# Redesigning a minibinder against a Rhodococcus DUF7352 domain-containing protein

Target sequence: MTIRTRVHRTEIPITDETVQTLRGYRRAIAVAPSRRAPTECLEVWYECADIDEDMTVRFHVHGTGHPFTHDRINAPHVGTVFTHDSQLVWHVYAEYPVSEALQ

Starting binder: MKLTEEQKRKIAAHLEEKMAGITPEEKRILFEIIEELVEIYRKSGGRYPLYDLQEIGERLMAEKIPDLSAEQILSLGPAVIHHVVALVQQ

Computed backbone of the complex, before any changes:
């Protein structure tokens, strides 16, 4: 049986938008404050296929109460995380990815 | 909707890159799947969740092309969605 998917991890800064190119990326499934730098970064876990294709994904980190500036239909919510001893709350979204081979 | 011959040539080139040895019958079925997904996406006004559309496409592939491996379906799914979005946005 061929391994279909697995979970990988990446790190993004706590900033409005971050673009990453991730091999075989399918979807983000979880987020938490970074264990390395919990006040500056988030860890994001994502499912990926074991295929030789780079996928570009845009992550959004959104503070509570701020208006959205992007279409959320194709940027599903990944999770909500607390930083700075639960004083700051961040809502994380990941856009449906774009294949680099098709650009 | 129906794909034009030019659209089919562009899509086929990409599908051949994704799946070495893809047969004419497999391509024909993938074109039909793309046409069906385009209709769903267009009827929604381009507001259908793409992960849901991808799941529909991958299920149709498994049903209609049963010899595809799981790895092939995972590679073809996003490619099909790319073409569906591009066709609706033209």
């Amino acid at each position: 049986m061929t391994i279909r998917t697995r979970v990988h991890r990446t790190e993004i800064p706590i900033t409005d938008e971050t673009v990453q190119t991730l091999r075989g990326y399918r979807r983000a499934i979880a987020v938490a404050p970074s264990r390395r730098a919990p006040t500056e970064c988030l860890e994001v876990w994502y499912e990926c296929a074991d295929i030789d294709e780079d996928m570009t994904v845009r992550f959004h980190v959104h503070g509570t109460g701020h208006p959205f500036t992007h279409d959320r239909i194709n940027a599903p919510h990944v999770g909500t995380v607390f930083t700075h001893d639960s004083q700051l709350v961040w809502h994380v979204y990941a856009e449906y990815p774009v294949s680099e081979a098709l650009q | 909707m129906k794909l034009t011959e030019e659209q089919k040539r562009k899509i086929a080139a990409h599908l051949e890159e994704k799946m070495a040895g893809i047969t004419p019958e497999e391509k024909r079925i993938l074109f039909e799947i793309i046409e069906e997904l385009v209709e769903i996406y267009r009827k929604s006004g381009g507001r259908y969740p793409l992960y849901d559309l991808q799941e529909i496409g991958e299920r149709l592939m498994a049903e209609k092309i049963p010899d595809l491996s799981a790895e092939q379906i995972l590679s073809l799914g996003p490619a099909v969605i790319h073409h569906v979005v591009a066709l609706v946005q033209q």

Every structure and binding outcome here is a computed prediction, not a measurement.

## Round 1

Carrying Pro49 to Gln, Glu71 to Met and Ile81 to Leu, the binder was predicted to attach far less firmly. Ile81, in helix 4, had rested against the target's Tyr96, while Pro49 and Glu71 only grazed the target. Losing proline may have loosened the loop before helix 3, but the variant could not be placed reliably, and the starting design remained the parent.

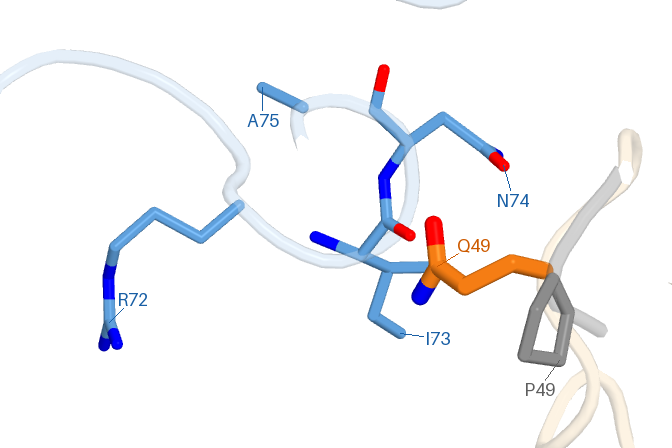
Pro49 to Gln near the target's Ile73 and Asn74, overlaid on the parent's pose, with the old side chain gray, the new one orange and target residues blue. These views use one predicted model apiece and draw its polar contacts as dashes; the discussion ignores those that don't recur across predictions.

## Round 2

Predicted affinity following Lys2 to Arg, Arg59 to Glu and Ala70 to Ser turned out lower. Only Ala70 had reached the target, brushing its Arg4. Such sparse contacts did not explain the loss, and the variant's position was uncertain. The parent was kept.

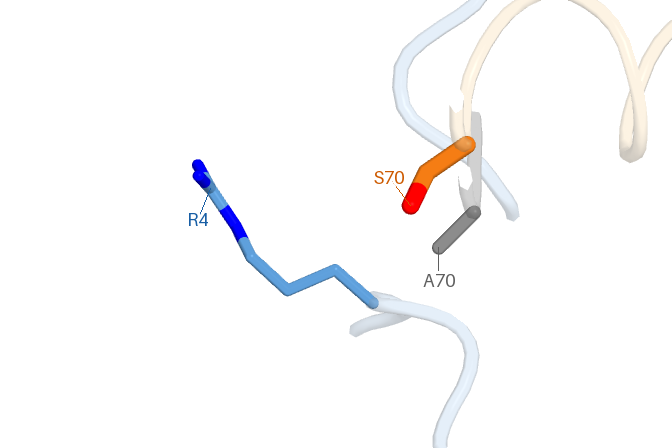
Ala70 to Ser beside the target's Arg4.

## Round 3

With Lys18 to Glu, Leu74 to Glu and His82 to Ala swapped in, the design ended up a much weaker binder in the model and was dropped. Lys18 had formed a salt bridge with the target's Glu53, which a glutamate would probably repel. Leu74 had lain against the target's Arg26 and Ala49, and His82 against its Leu102. No dependable complex emerged to separate these effects.

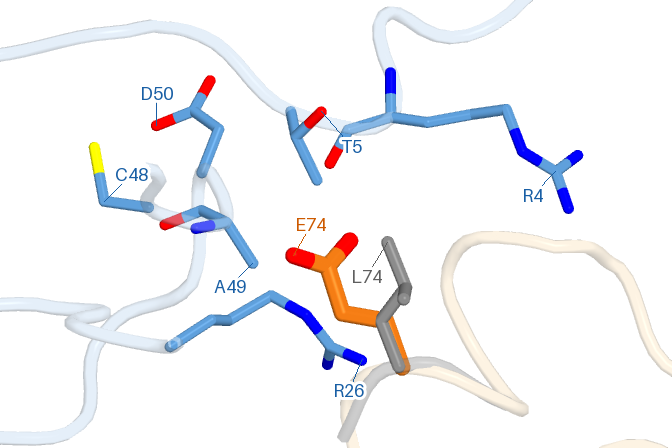
Leu74 to Glu near the target's Arg26, Ala49 and Asp50, overlaid on the parent's pose.

## Round 4

The variant with Tyr41 to Phe, Tyr51 to Leu, Gln54 to Glu and Pro78 to Glu showed sharply reduced predicted binding and was discarded. Tyr51, in helix 3, had nestled among the target's Arg26, Arg27, Pro76, Tyr96 and Pro97, hydrogen-bonding to the Arg26 backbone. Leucine has neither its broad ring nor its hydroxyl. Gln54 had hydrogen-bonded to the target's Tyr96, whereas Tyr41 and Pro78 made only glancing contact. The new arrangement was unresolved.

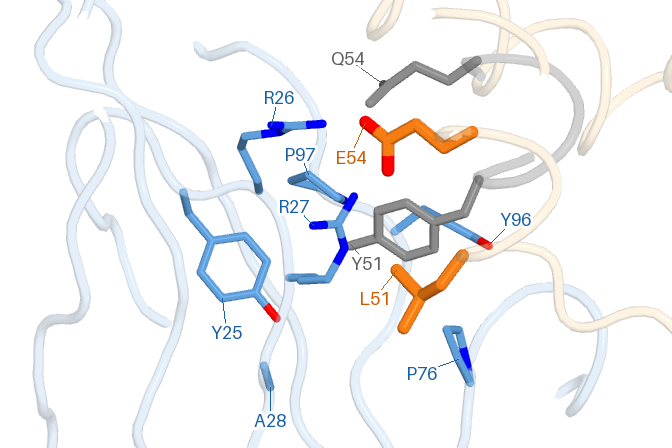
Tyr51 to Leu and Gln54 to Glu near the target's Arg26, Arg27, Tyr96 and Pro97.

## Round 5

Computed binding under Gln7 to Asn and Leu74 to Ala was severely impaired, so the parent stayed. Gln7 had made no lasting contact. Leu74 had hydrogen-bonded through its backbone to the target's Arg26, besides touching Arg26 and Ala49 there. Shortening it may have cost packing in this parent, although the variant had no trustworthy placement.

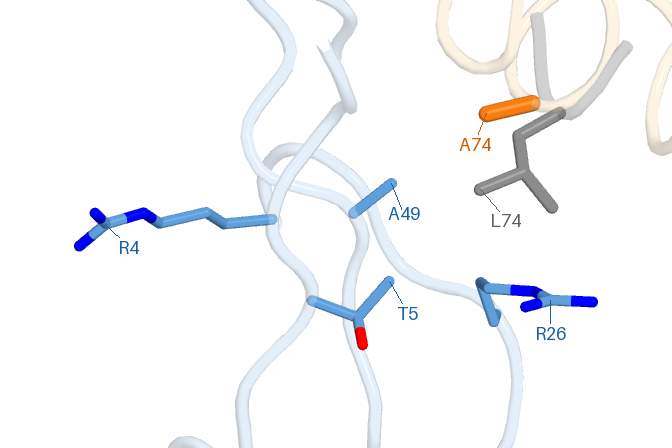
Leu74 to Ala near the target's Arg26 and Ala49.

## Round 6

Carrying His14 to Tyr and Pro24 to Glu, the binder was expected to attach more firmly, and it became the parent. Position 14, in helix 1, met the target's Leu102 before and after, and tyrosine's larger ring may have covered that leucine better. Position 24 stayed off the interface, though removing proline could have affected helix 2. Neither replacement was tested alone.

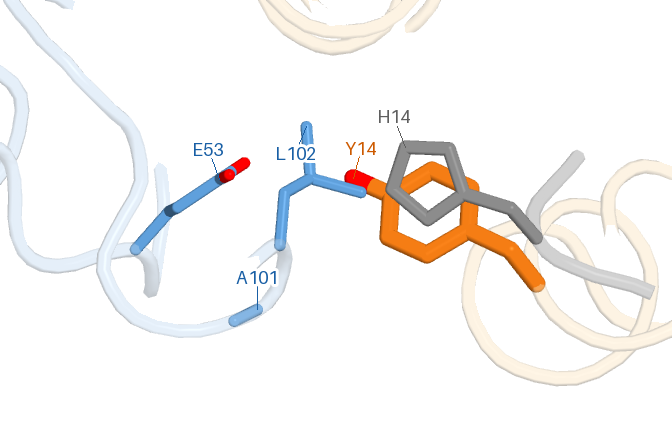
His14 to Tyr near the target's Ala101 and Leu102.

## Round 7

Modelled affinity following Tyr14 to His, Gln54 to Lys and Ser75 to Ile fell steeply, and the parent was retained. The variant, which could not be positioned with confidence, gave up the tyrosine beside the target's Leu102. It also exchanged the amide bonded to the target's Tyr96 for a positive charge, perhaps unwelcome near the target's Arg26. Ser75 had only skimmed the target's Ile51 and Glu53.

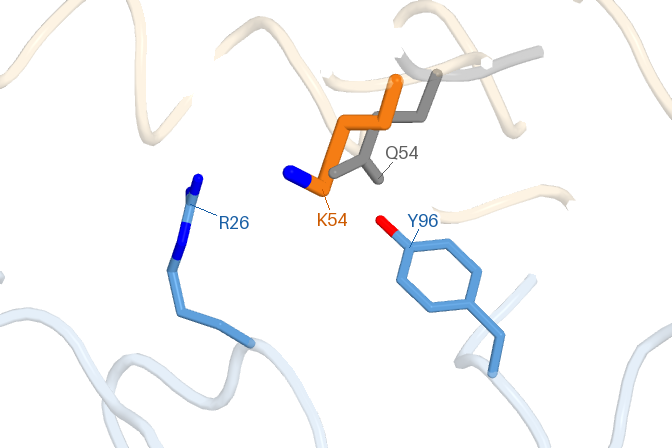
Gln54 to Lys beside the target's Arg26 and Tyr96.

## Round 8

Swapping in Lys18 to His, Leu50 to Tyr, Leu74 to Ile and Ser75 to Lys gave a far weaker predicted binder, which was set aside. Histidine, shorter and mostly neutral, would poorly replace the lysine paired with the target's Glu53. Leu50 had fitted against the target's Asn74 and Tyr96, where tyrosine might not sit as well. With no reliable complex, these remained guesses.

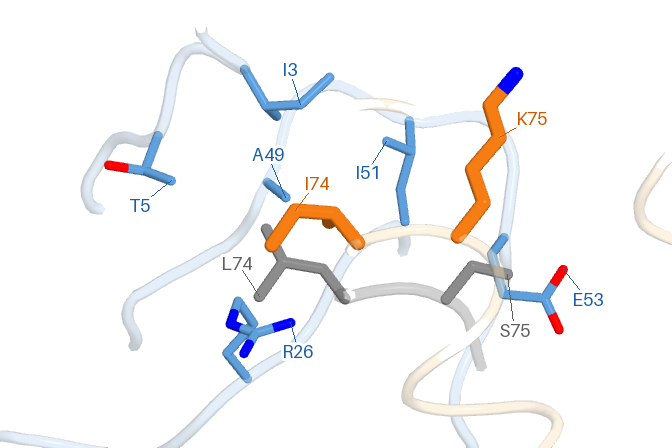
Leu74 to Ile and Ser75 to Lys near the target's Arg26, Ala49, Ile51 and Glu53.

## Round 9

The variant with Leu50 to Val, Gln54 to His and Glu58 to Ile showed greatly reduced computed binding and was not kept. All lay along the contact face of helix 3. Isoleucine could not reproduce Glu58's salt bridge to the target's Arg26, and valine and histidine may have fitted its Tyr96 less well. Where the variant sat was unclear.

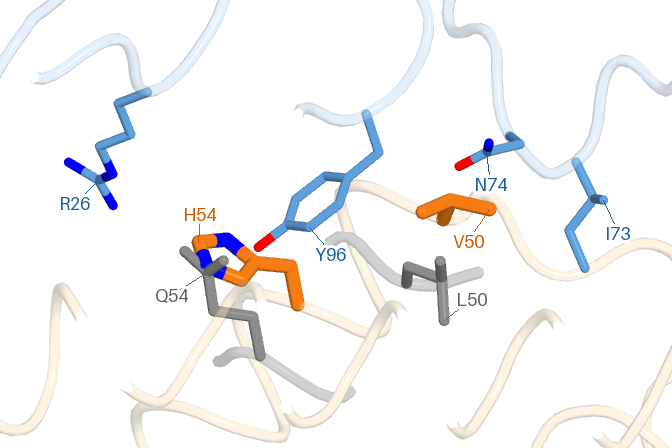
Leu50 to Val and Gln54 to His near the target's Arg26, Asn74 and Tyr96.

## Round 10

Predicted binding under Tyr14 to His, Glu17 to Arg and Leu74 to Ala was strongly impaired, leaving the parent in place. His14 still touched the target's Leu102, and position 17 remained out of contact. Ala74 met the target's Ile3 but lost leucine's contacts with the target's Arg26 and Ala49, including the backbone hydrogen bond. Both the smaller ring and this exchange may have contributed.

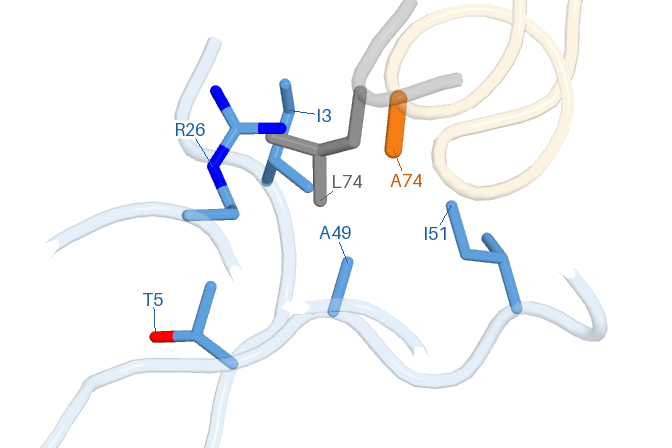
Leu74 to Ala among the target's Ile3, Arg26 and Ala49.

## Round 11

Carrying Gln54 to Met and Leu74 to Ile, the binder was modelled as holding much less firmly, and the parent stood. Ile74 preserved leucine's contacts and added the target's Ile51. Met54 lay against the target's Arg26 and Tyr96 but lost the hydrogen bond to Tyr96. Extra packing apparently did not compensate for the missing amide, or the branched isoleucine suited helix 4 poorly.

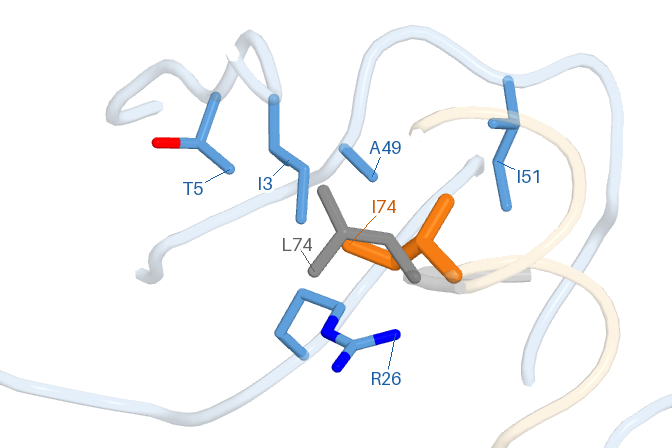
Leu74 to Ile near the target's Arg26, Ala49 and Ile51.

## Round 12

Expected affinity following Arg47 to Lys, Leu50 to Gln and Pro78 to Asp was far lower, and the variant was dropped. Arg47 had leaned on the target's Ile73. Leu50 had touched its Tyr96, and Pro78 had grazed its Met55 and Tyr96. Polar groups may have suited these largely nonpolar surfaces badly, but no credible placement was available to show it.

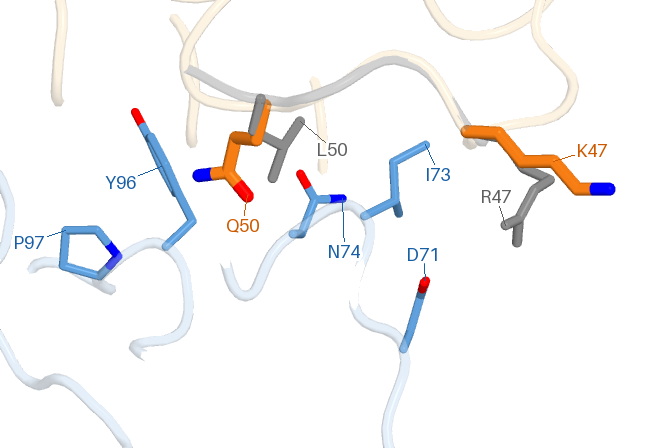
Leu50 to Gln and Arg47 to Lys near the target's Ile73, Asn74 and Tyr96, overlaid on the parent's pose.

## Round 13

With Tyr14 to His, Gly46 to Ala and Ser75 to Ile swapped in, the design ended up much weaker in predicted binding and was discarded. His14 left the target's Leu102 to hydrogen-bond with its Ser99, Ile75 pressed against its Glu53, and position 46 stayed clear. The binder shifted, bringing Leu74 against the target's Ile51. Leu50 lost its backbone hydrogen bond to the target's Asn74, and Tyr51 lost its hold on the target's Arg26, which probably outweighed the gains.

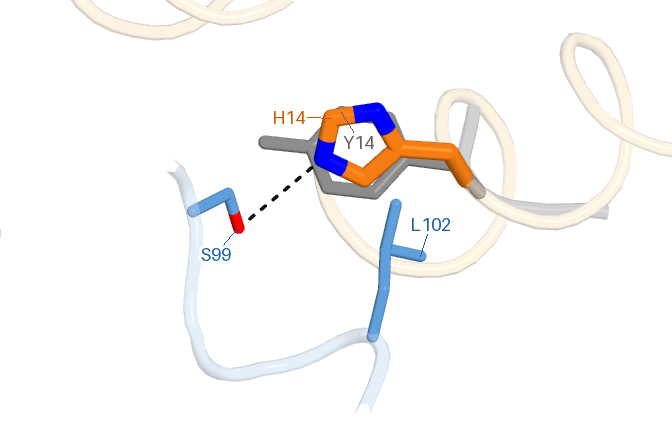
Tyr14 to His near the target's Ser99 and Leu102, with the parent overlaid on the new pose.

## Round 14

The variant with Val38 to Ala, Leu74 to Ala and Ala79 to Leu showed greatly improved predicted binding and became the parent. Leu79, in helix 4, settled against the target's Leu102, which alanine had hardly reached. Ala74 again traded the target's Arg26 and Ala49 for its Ile3, and position 38 made no contact. The binder's Tyr14 also gained the target's Ala101, and its Glu58 the target's Ile3.

Ala74 had appeared in heavy predicted losses in rounds 5 and 10, so its effect seemed to depend on the accompanying replacements. The new leucine pairing was a plausible source of the gain, but was not isolated.

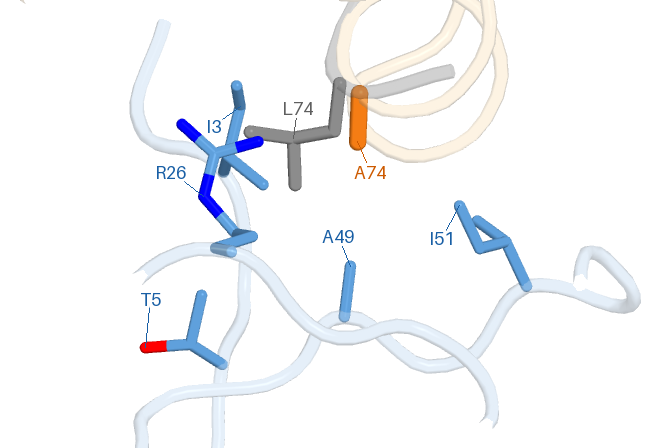
Leu74 to Ala near the target's Ile3, Arg26 and Ile51.

## Round 15

Computed binding under Ala20 to Pro, Gly57 to Ala, Lys64 to Arg and Glu71 to Lys was improved, making this the parent. Of these, only Lys71 engaged the target, lying against Ile51 where glutamate had just brushed Asp50 and Ile51. Reversing the charge may have relieved repulsion from that aspartate, while Pro20 and Ala57 could have stiffened the binder. The gain came despite Tyr14 leaving the target's Ala101 and Pro49 easing off its Ile73.

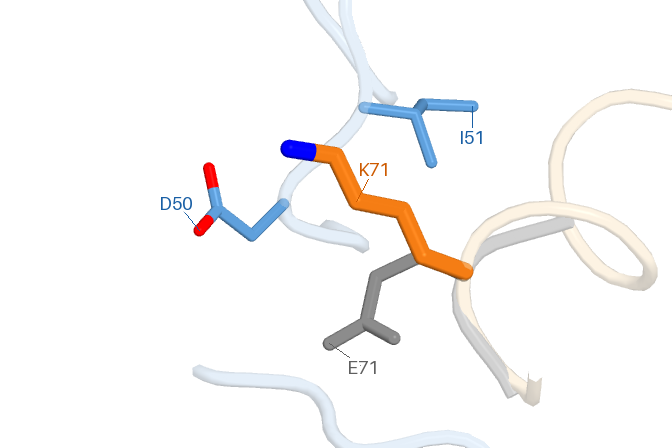
Glu71 to Lys beside the target's Asp50 and Ile51.

## Round 16

Carrying Pro49 to Gln, Leu50 to Glu, Glu58 to Asp and Ala74 to Val, the binder was predicted to attach far less firmly and was not kept. It sat differently on the target. Val74 touched the target's Ile3, Arg26, Ala49, Ile51 and Met55, with a backbone hydrogen bond to Arg26. Asp58 kept the salt bridge to the target's Arg26 but lost its Ile3. Gln49 and Glu50 lost contact altogether, suggesting that gains around helix 4 could not offset releasing the start of helix 3.

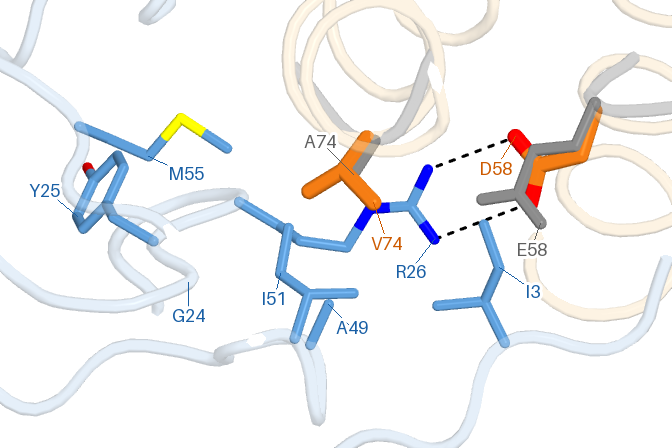
Ala74 to Val and Glu58 to Asp near the target's Ile3, Arg26 and Ile51, with the parent overlaid on the new pose.

## Round 17

Predicted affinity following Thr4 to Ser, Ala70 to Ser, Ala74 to Leu and Leu79 to Val turned out lower, so the parent stayed. Position 4 remained off the interface, and position 70 moved from the target's Met1 to its Ile3. Leu74 touched that Ile3 without regaining the target's Arg26, while Glu58 lost Ile3. Val79 still met the target's Leu102, though the shorter side chain may have covered it less fully.

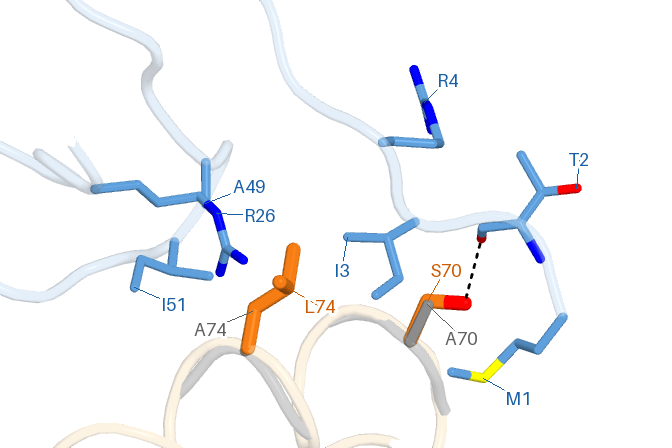
Ala74 to Leu and Ala70 to Ser near the target's Met1, Ile3 and Arg26.

## What the target wanted

The best design combined the replacements from rounds 6, 14 and 15. It had a confidently modelled interface and far stronger predicted binding than the start.

Final binder: MKLTEEQKRKIAAYLEEKMPGITEEEKRILFEIIEELAEIYRKSGGRYPLYDLQEIAERLMAERIPDLSAKQIASLGPLVIHHVVALVQQ

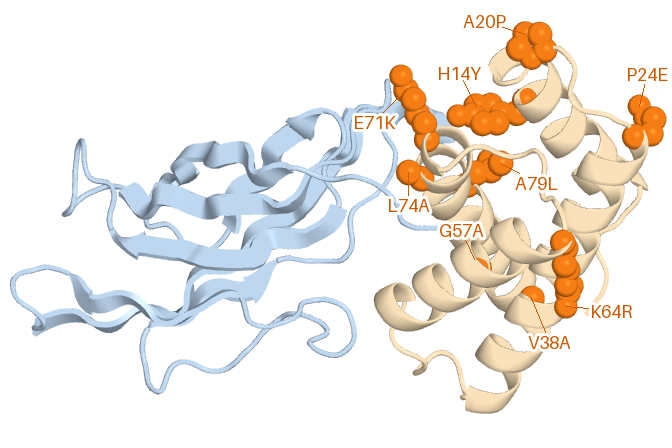
The final complex, with the target pale blue, the binder pale orange and side chains that differ from the start as orange spheres.

Because replacements always came in groups, preferences at single positions were inferences. The predictions favored keeping the binder's helix 3 intact: nonpolar Leu50 against the target's Asn74 and Tyr96, aromatic Tyr51 bonded to its Arg26 backbone, the Gln54 amide bonded to its Tyr96, and acidic Glu58 paired with its Arg26. The binder's Arg47 and Ile81 flanked this patch, on the target's Ile73 and Tyr96.

They also favored bulky side chains around the target's Leu102, supplied by the binder's Tyr14, Leu79 and His82, and a positive Lys18 opposite the target's Glu53. The binder's Ala62, Ala70 and Ile73 offered nonpolar surface to the target's Met1, Pro78 to its Met55, and Lys71 its long chain to Ile51. Small Ala74 suited the target's Ile3, but was favored only alongside Ala38 and Leu79.

The changes to avoid, by these predictions, were replacing the binder's Leu50, Tyr51, Gln54, Glu58 or Lys18, putting acids at position 78, enlarging Ser75, and returning Tyr14 to histidine. Added contacts did not rescue variants that lost helix 3's hydrogen bonds to the target.